Q: The target is a tail assembly chaperone, with this sequence: MAYRITPAHSEKAKVQIEFEAEDGTIHTLNVRKWHYRPKAVVLESLKWVTEQEALVKSGERKDEPTDLDLMVFTLGLVQPDLAPIVEQLSLGEQFEIWQAWTGAITADDTDTSGATAAPADEAPEAS

The starting minibinder is: MTQREIFLRFYERAKKAKNDEELEALVRELIAEFREAMGLEPGKGNIELFHRIMFYLGLLSPASEEDLYPRTFRLVRKVLAEEQ

Here is the predicted structure of the unmutated complex.
Amino acid sequence: MAYRITPAHSEKAKVQIEFEAEDGTIHTLNVRKWHYRPKAVVLESLKWVTEQEALVKSGERKDEPTDLDLMVFTLGLVQPDLAPIVEQLSLGEQFEIWQAWTGAITADDTDTSGATAAPADEAPEAS
Amino acid sequence: MTQREIFLRFYERAKKAKNDEELEALVRELIAEFREAMGLEPGKGNIELFHRIMFYLGLLSPASEEDLYPRTFRLVRKVLAEEQ
């Protein structure tokens, strides 16, 4: 079976995600899709998660890191100027960015809206 | 078993799933095992449960498994919605 590598310059490996800050400014994240992150970024994120888990065990951190915490940290590695702005967004807005970055929701995906978490409990309050 | 150990076992099996029916069965096992490990009552804490699963999926998803995240996302939402 022939294995084909997705080129790094391919539009298929990249995503642009627009969001509006509280002040009305429109920003655009220009990132490789989550699954095409550079190896150094993946390793730094894994190191960070390991460190946070240790802080939880020691009691220095209250709660385990969430998927949104992982996203914001990783964004700080690849878009450091915009990561602090994303960190200040509501949890719902952060979740929309997460879904777009991971490919859970795309422009062509009609299965579900990208605004909500699983339906059982109310979504976490926006920060 | 720890959440990490449960997820890693799911992940290795999910890579071998041949279709969405096989993946859905693995997702149902994953949800049940995570619920037990987290001490969650049936139908309770599904938002927390969902985000914990997506955390591990995001942490471990290499490029060769690009489609696994959206497929698992959809199946977890489906299974948790059935519990409501």

A: All structures and binding effects described here are computed predictions, not measurements.

Q: What does E66→H, in the binder's fourth helix, do in the first round?

A: The modelled interaction gets weaker, so the starting design stays. Binder E66 lies against target H35 and Y36, hydrogen bonding to Y36 and making a backbone hydrogen bond with H35. Histidine still touches H35, but loses those bonds and all contact with Y36. Letting go of that tyrosine is a plausible reason for the decline.

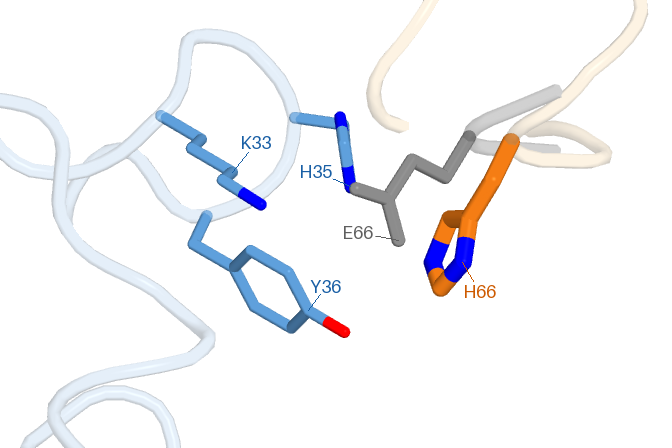
E66→H beside target K33, H35 and Y36, with the old side chain in gray, the new one in orange and target residues in blue. Only one of the repeated predictions is pictured each time, with dashes for its possible hydrogen bonds; the description keeps to bonds found in a majority of the models.

Q: How about F73→M, further along the same helix?

A: It also weakens the modelled interaction, and is dropped. The binder's phenylalanine rests against target F95, Q99 and A104, whereas methionine reaches only A104. A broad, rigid ring probably covers this surface better than a slim, flexible chain, even though both are hydrophobic.

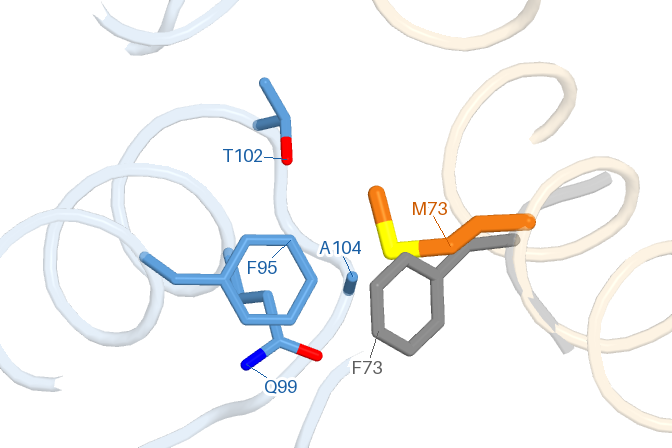
F73→M with target F95, Q99, T102 and A104.

Q: What happens with Y69→F, also in helix 4?

A: The modelled interaction gets much stronger, and this becomes the best design so far. Binder Y69 hydrogen bonds to target W98 and sits against W98, T102 and A104. Without the hydroxyl, the ring stays on W98 and T102, but the bond and the A104 contact go. Those losses do not explain the gain. Possibly the site suits a nonpolar ring, since partly burying a hydroxyl can cost more than its hydrogen bond repays.

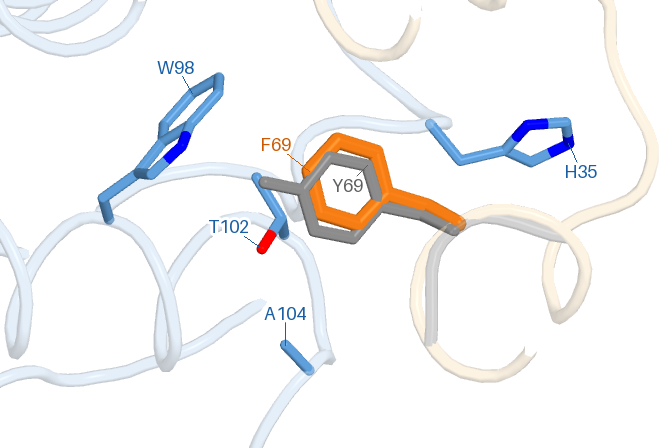
Y69→F among target H35, W98, T102 and A104.

Q: With F69 carried forward, what does G58→A in helix 3 do?

A: The result is a weaker modelled interaction, so glycine stays. Binder G58 makes a backbone hydrogen bond with target W34. Alanine preserves it and adds nonpolar contact with target W34 and W98. That looks favorable in itself, so the contacts leave the decline unexplained.

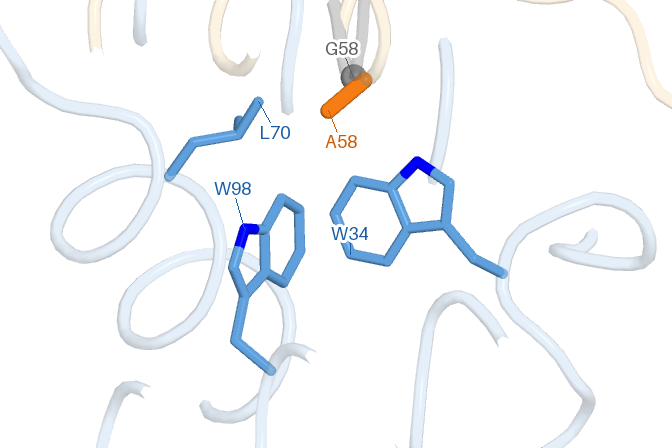
G58→A near target W34, L70 and W98.

Q: And H51→N, earlier in helix 3?

A: This makes the modelled interaction much weaker than in the best design so far. Binder H51 hydrogen bonds to target D67 and leans against both D67 and F95. Asparagine touches D67 without the bond and no longer reaches F95. Binder F69 picks up contacts with target H35 and A104, which do not compensate. Histidine seems to fit because it offers a polar group to the aspartate and a flat ring to the phenylalanine.

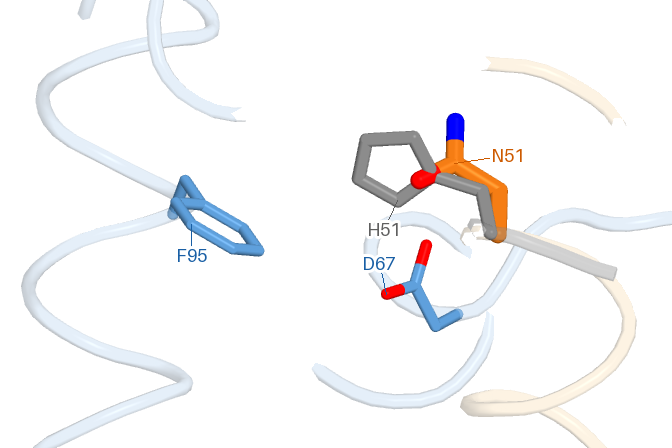
H51→N with target D67 and F95.

Q: What about its neighbor, with R52→M?

A: The modelled interaction weakens, and arginine is retained. Binder R52 donates a hydrogen bond to the backbone of target P65. Methionine's side chain has no such donor and finds no lasting contact with the target. The missing bond is the likely cost, despite a new contact between binder F50 and target P119.

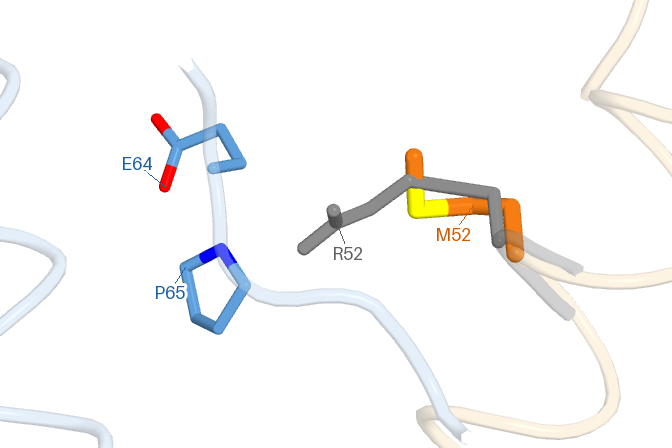
R52→M beside target E64 and P65.

Q: The next round tries L59→E in helix 3. How does it fare?

A: The modelled interaction becomes far weaker, and the substitution is discarded. Binder L59 nestles against a hydrophobic patch formed by target L46, V49 and L70. With glutamate, the binder cannot be placed reliably, so there are no new contacts to interpret. Burying a charge among these nonpolar side chains is presumably too costly.

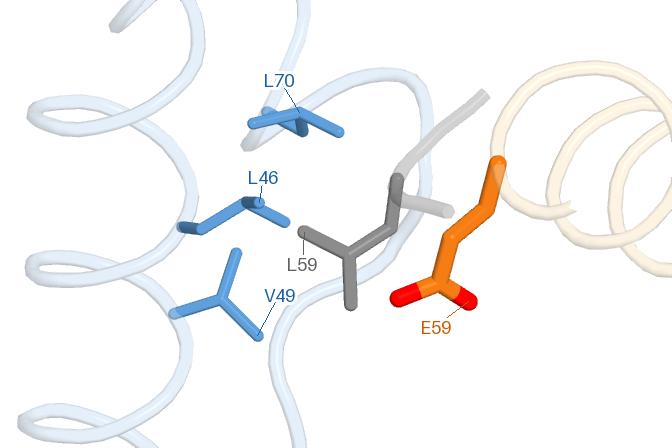
L59→E with target L46, V49 and L70.

Q: Back at binder position 51, what does H51→Y give?

A: A much weaker modelled interaction, so histidine stays. The predicted arrangement is too uncertain to say what replaces histidine's contacts with target D67 and F95. Tyrosine has a ring and a donor, but is longer and holds that donor elsewhere. Together with the asparagine result, this suggests that the site depends on histidine's particular size and geometry.

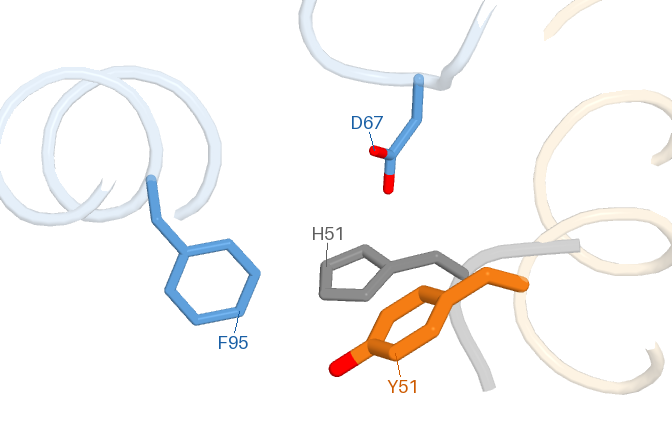
H51→Y beside target D67 and F95.

Q: What if E66→F, F73→W and K78→R are made together in helix 4?

A: They weaken the modelled interaction, and none is kept. Binder F66 loses glutamate's hold on target H35 and Y36. Binder W73 still meets target Q99 and A104, and reaches A115, but gives up F95. Neither lysine nor arginine at binder position 78 engages the target steadily. The losses at either 66 or 73 could be responsible, and this round cannot separate the substitutions.

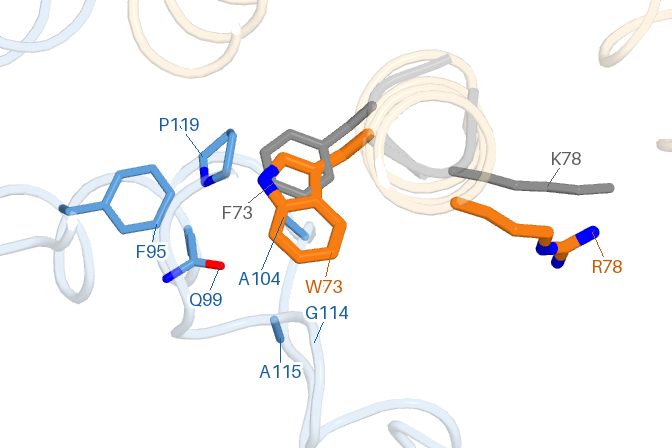
F73→W and K78→R, with target residues including F95, Q99, A104 and A115.

Q: How does F50→L in helix 3 compare with the best design so far?

A: The modelled interaction is about as strong as before, and F50 stays. Leucine touches target F95 just as phenylalanine does, suggesting that a hydrophobic side chain can serve here without being aromatic. Elsewhere, binder H51 meets target L68, binder F69 meets target W34, and binder R74 hydrogen bonds to the backbone of target G103, all without a clear net benefit.

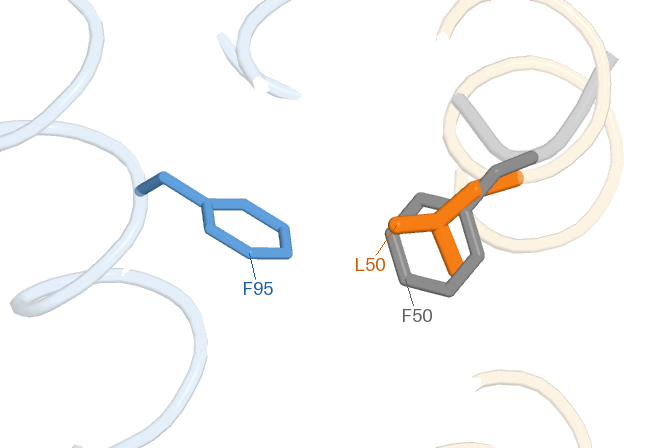
F50→L next to target F95.

Q: What comes of combining S64→E, P70→V and R77→Q along helix 4?

A: The modelled interaction gets weaker, so the set is dropped. Glutamate at binder position 64 loses serine's backbone hydrogen bond with target H35. Binder V70 keeps proline's contact with target G103 and adds A104. Binder R77 rests on target T116, whereas glutamine only grazes F95, Q99 and T116. Meanwhile, binder F69 gains target H35 but loses W98. Several of these shifts might matter, and no single substitution can be blamed.

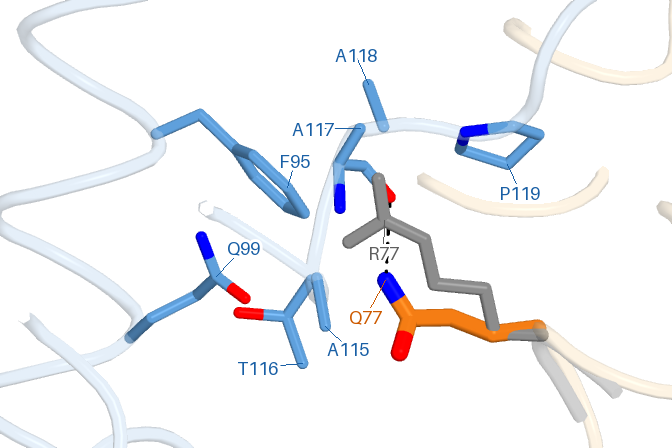
R77→Q with target F95, Q99 and the stretch from A115 to P119.

Q: And R74→Y, R77→E and K78→I, in the same helix?

A: Together they give a weaker modelled interaction and are not adopted. Binder R74 brushes target A104, while tyrosine makes no lasting contact. Binder E77 trades arginine's contact with target T116 for a faint one with E122, and binder position 78 remains out of contact. Removing positive charges and adding a negative one may be unfavorable near the target's acidic tail, though that is an inference about the whole set.

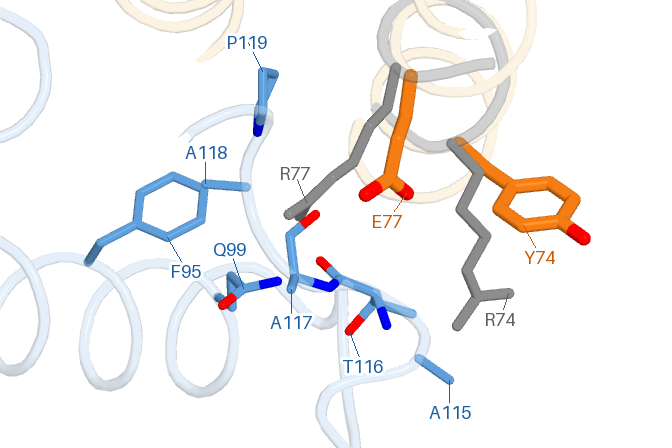
R77→E and R74→Y with target F95, Q99 and A115 through P119.

Q: What about G58→A in helix 3, P62→G in the following loop and A63→P at the start of helix 4?

A: The modelled interaction gets stronger, and all three join F69 in the best design so far. Binder A58 keeps the backbone hydrogen bond with target W34 and adds contact with W34 and W98. Binder G62, like the proline it replaces, only skims target H35. Binder P63 settles against target H35 and Y36, where alanine hardly reaches H35.

Elsewhere, binder H51 gains target P124, binder M54 gains target W98, and binder S61 forms a backbone hydrogen bond with target R37, while binder P70 leaves target G103. Since G58→A alone is unfavorable, the benefit appears to need one or both of its companions. Moving the rigid proline along and putting a flexible glycine before it may help the loop sit against the target.

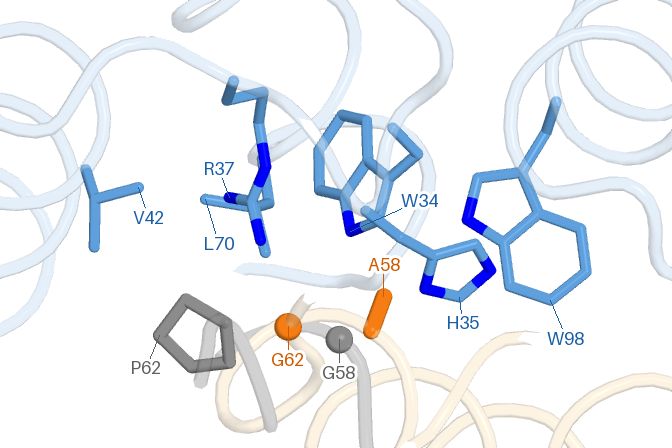
G58→A and P62→G, with target residues including W34, H35, R37 and W98.

Q: On that new background, what does E66→V do?

A: It leaves the modelled interaction essentially unchanged, and glutamate stays. Binder E66 now has a salt bridge to target K33 as well as its hydrogen bond to Y36. Valine can make neither, yet remains against both H35 and Y36. Given that histidine loses Y36 and fares worse, touching both rings may matter more than the polar bonds.

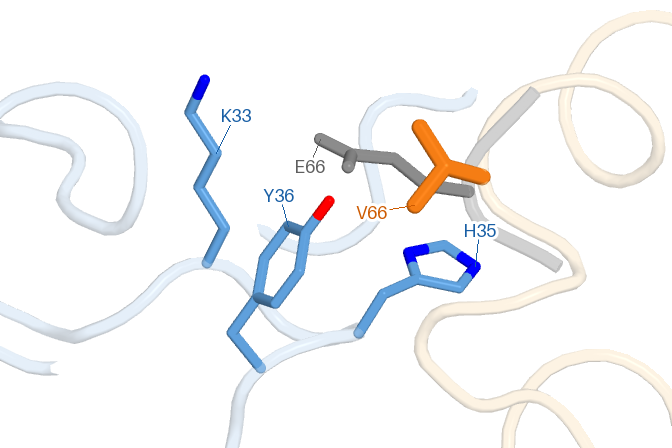
E66→V with target K33, H35 and Y36.

Q: How does F73→M fare in this version of the binder?

A: Here the modelled interaction is much weaker, so phenylalanine is retained. Binder F73 now spans target F95, W98, Q99, A104 and I105, and methionine holds only A104. Binder H51, M54 and L59 also lose target P124, W98 and L70, respectively, although binder R77 gains a hydrogen bond to target Q99. The ring seems to help seat the wider interface, which may explain the larger penalty this time.

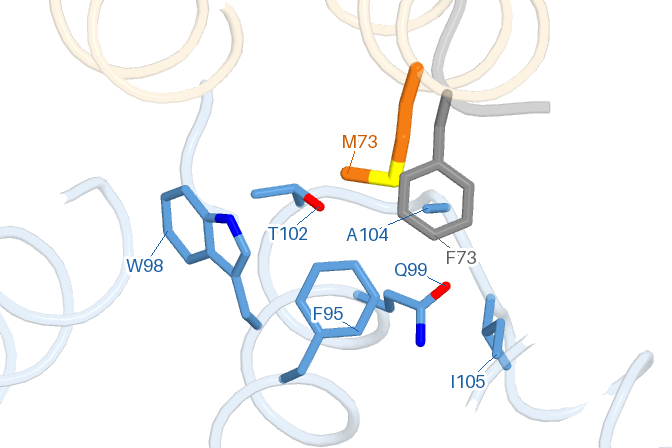
F73→M among target F95, W98, Q99, T102, A104 and I105.

Q: What is the effect of K15→R, in the binder's first helix?

A: The modelled interaction holds about level, and the substitution is not carried forward. Neither side chain has a persistent contact with the target. Exchanging one positive residue for another away from the interface would be expected to change little.

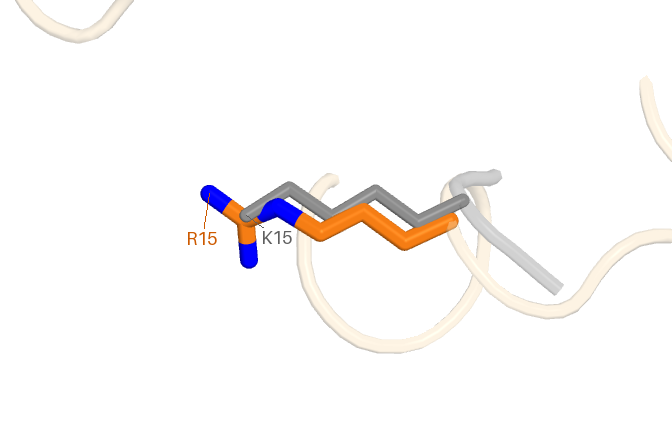
K15→R, with no target residue close enough to be drawn.

Q: And F55→L, in helix 3?

A: There is no appreciable change in the modelled interaction, so F55 stays. Leucine covers the same target residues: V49, P65, T66, D67 and L70. Binder R4 gains a hydrogen bond to target T50, binder R52 a salt bridge to target E53, and binder H51 a contact with target T66. In exchange, binder H51, A58 and F73 lose target P124, W98 and I105, respectively. Hydrophobic bulk appears sufficient at position 55, with or without a ring.

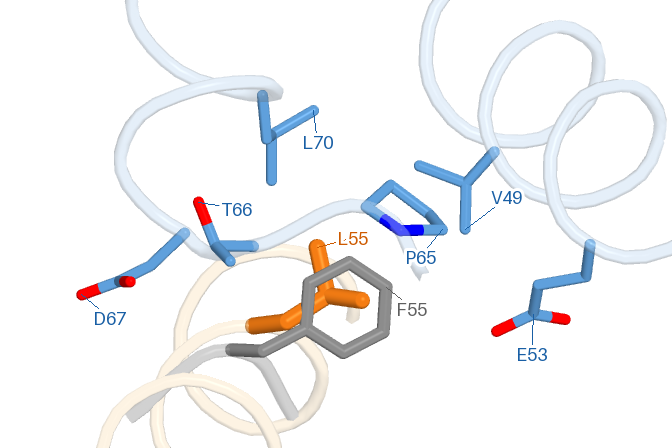
F55→L with target V49, E53, P65, T66, D67 and L70.

Q: What happens with I47→V in helix 3, S61→P in the loop and E66→Q in helix 4?

A: The modelled interaction weakens sharply, and the set is rejected. Binder I47 lightly touches target E122, A123 and P124, while valine rests on P124. Proline at binder position 61 loses serine's hydrogen bond to target H35 and its backbone bond with R37. Binder Q66 keeps target H35 but loses K33 and Y36. Binder H51, M54 and F55 also part from target P124, W98 and L70, respectively. Proline lacks both a hydroxyl and a backbone NH, making it a plausible culprit, but its effect is not isolated.

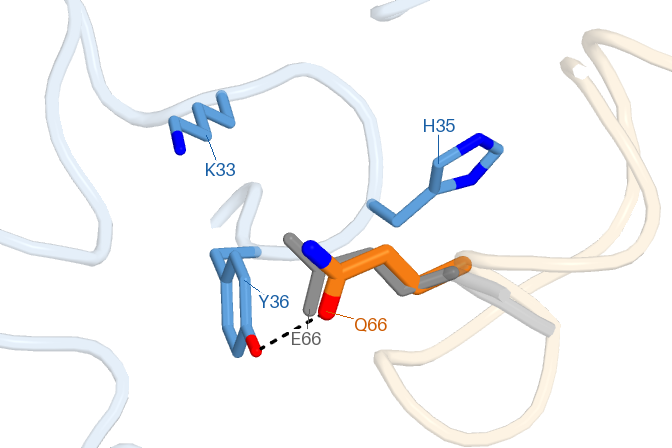
E66→Q beside target K33, H35 and Y36.

Q: Which design comes out best overall?

A: The one carrying G58→A, P62→G, A63→P and Y69→F. Its modelled interaction is much stronger than the starting design's, and its interface is predicted with confidence. Its sequence is: MTQREIFLRFYERAKKAKNDEELEALVRELIAEFREAMGLEPGKGNIELFHRIMFYLALLSGPSEEDLFPRTFRLVRKVLAEEQ

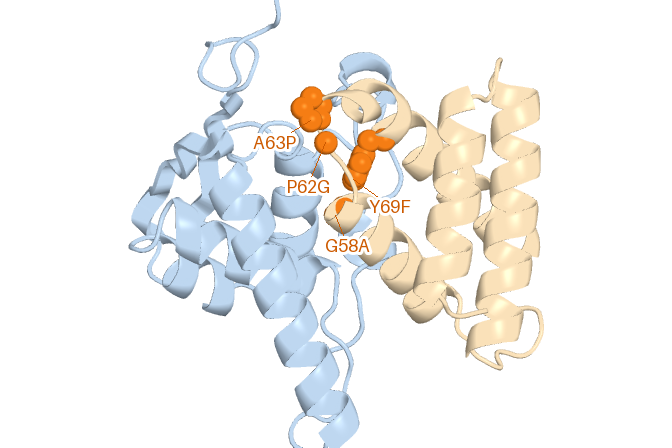
The final complex, with the target in pale blue, the binder in pale orange and side chains that differ from the start as orange spheres.

Q: So what does this target want from a binder?

A: The predictions favor a largely hydrophobic face on binder helices 3 and 4. That means leucine at 59 for target L46, V49 and L70, phenylalanine rather than tyrosine at 69 beside target W98, and phenylalanine at 73 across the target surface around F95, Q99 and A104. Binder positions 50 and 55 each accept leucine or phenylalanine.

Around that face, they favor binder H51 for target D67, binder R52 for the backbone of target P65, and a side chain at 66, such as glutamate or valine, that touches both target H35 and Y36. Binder A58, G62 and P63 are favored as a set, with S61 hydrogen bonding from the loop. The predictions argue against glutamate at 59, asparagine or tyrosine at 51, methionine at 52 or 73, and alanine at 58 on its own. Less certainly, since the evidence comes from combined substitutions, they discourage proline at 61 and stripping positive charge from helix 4.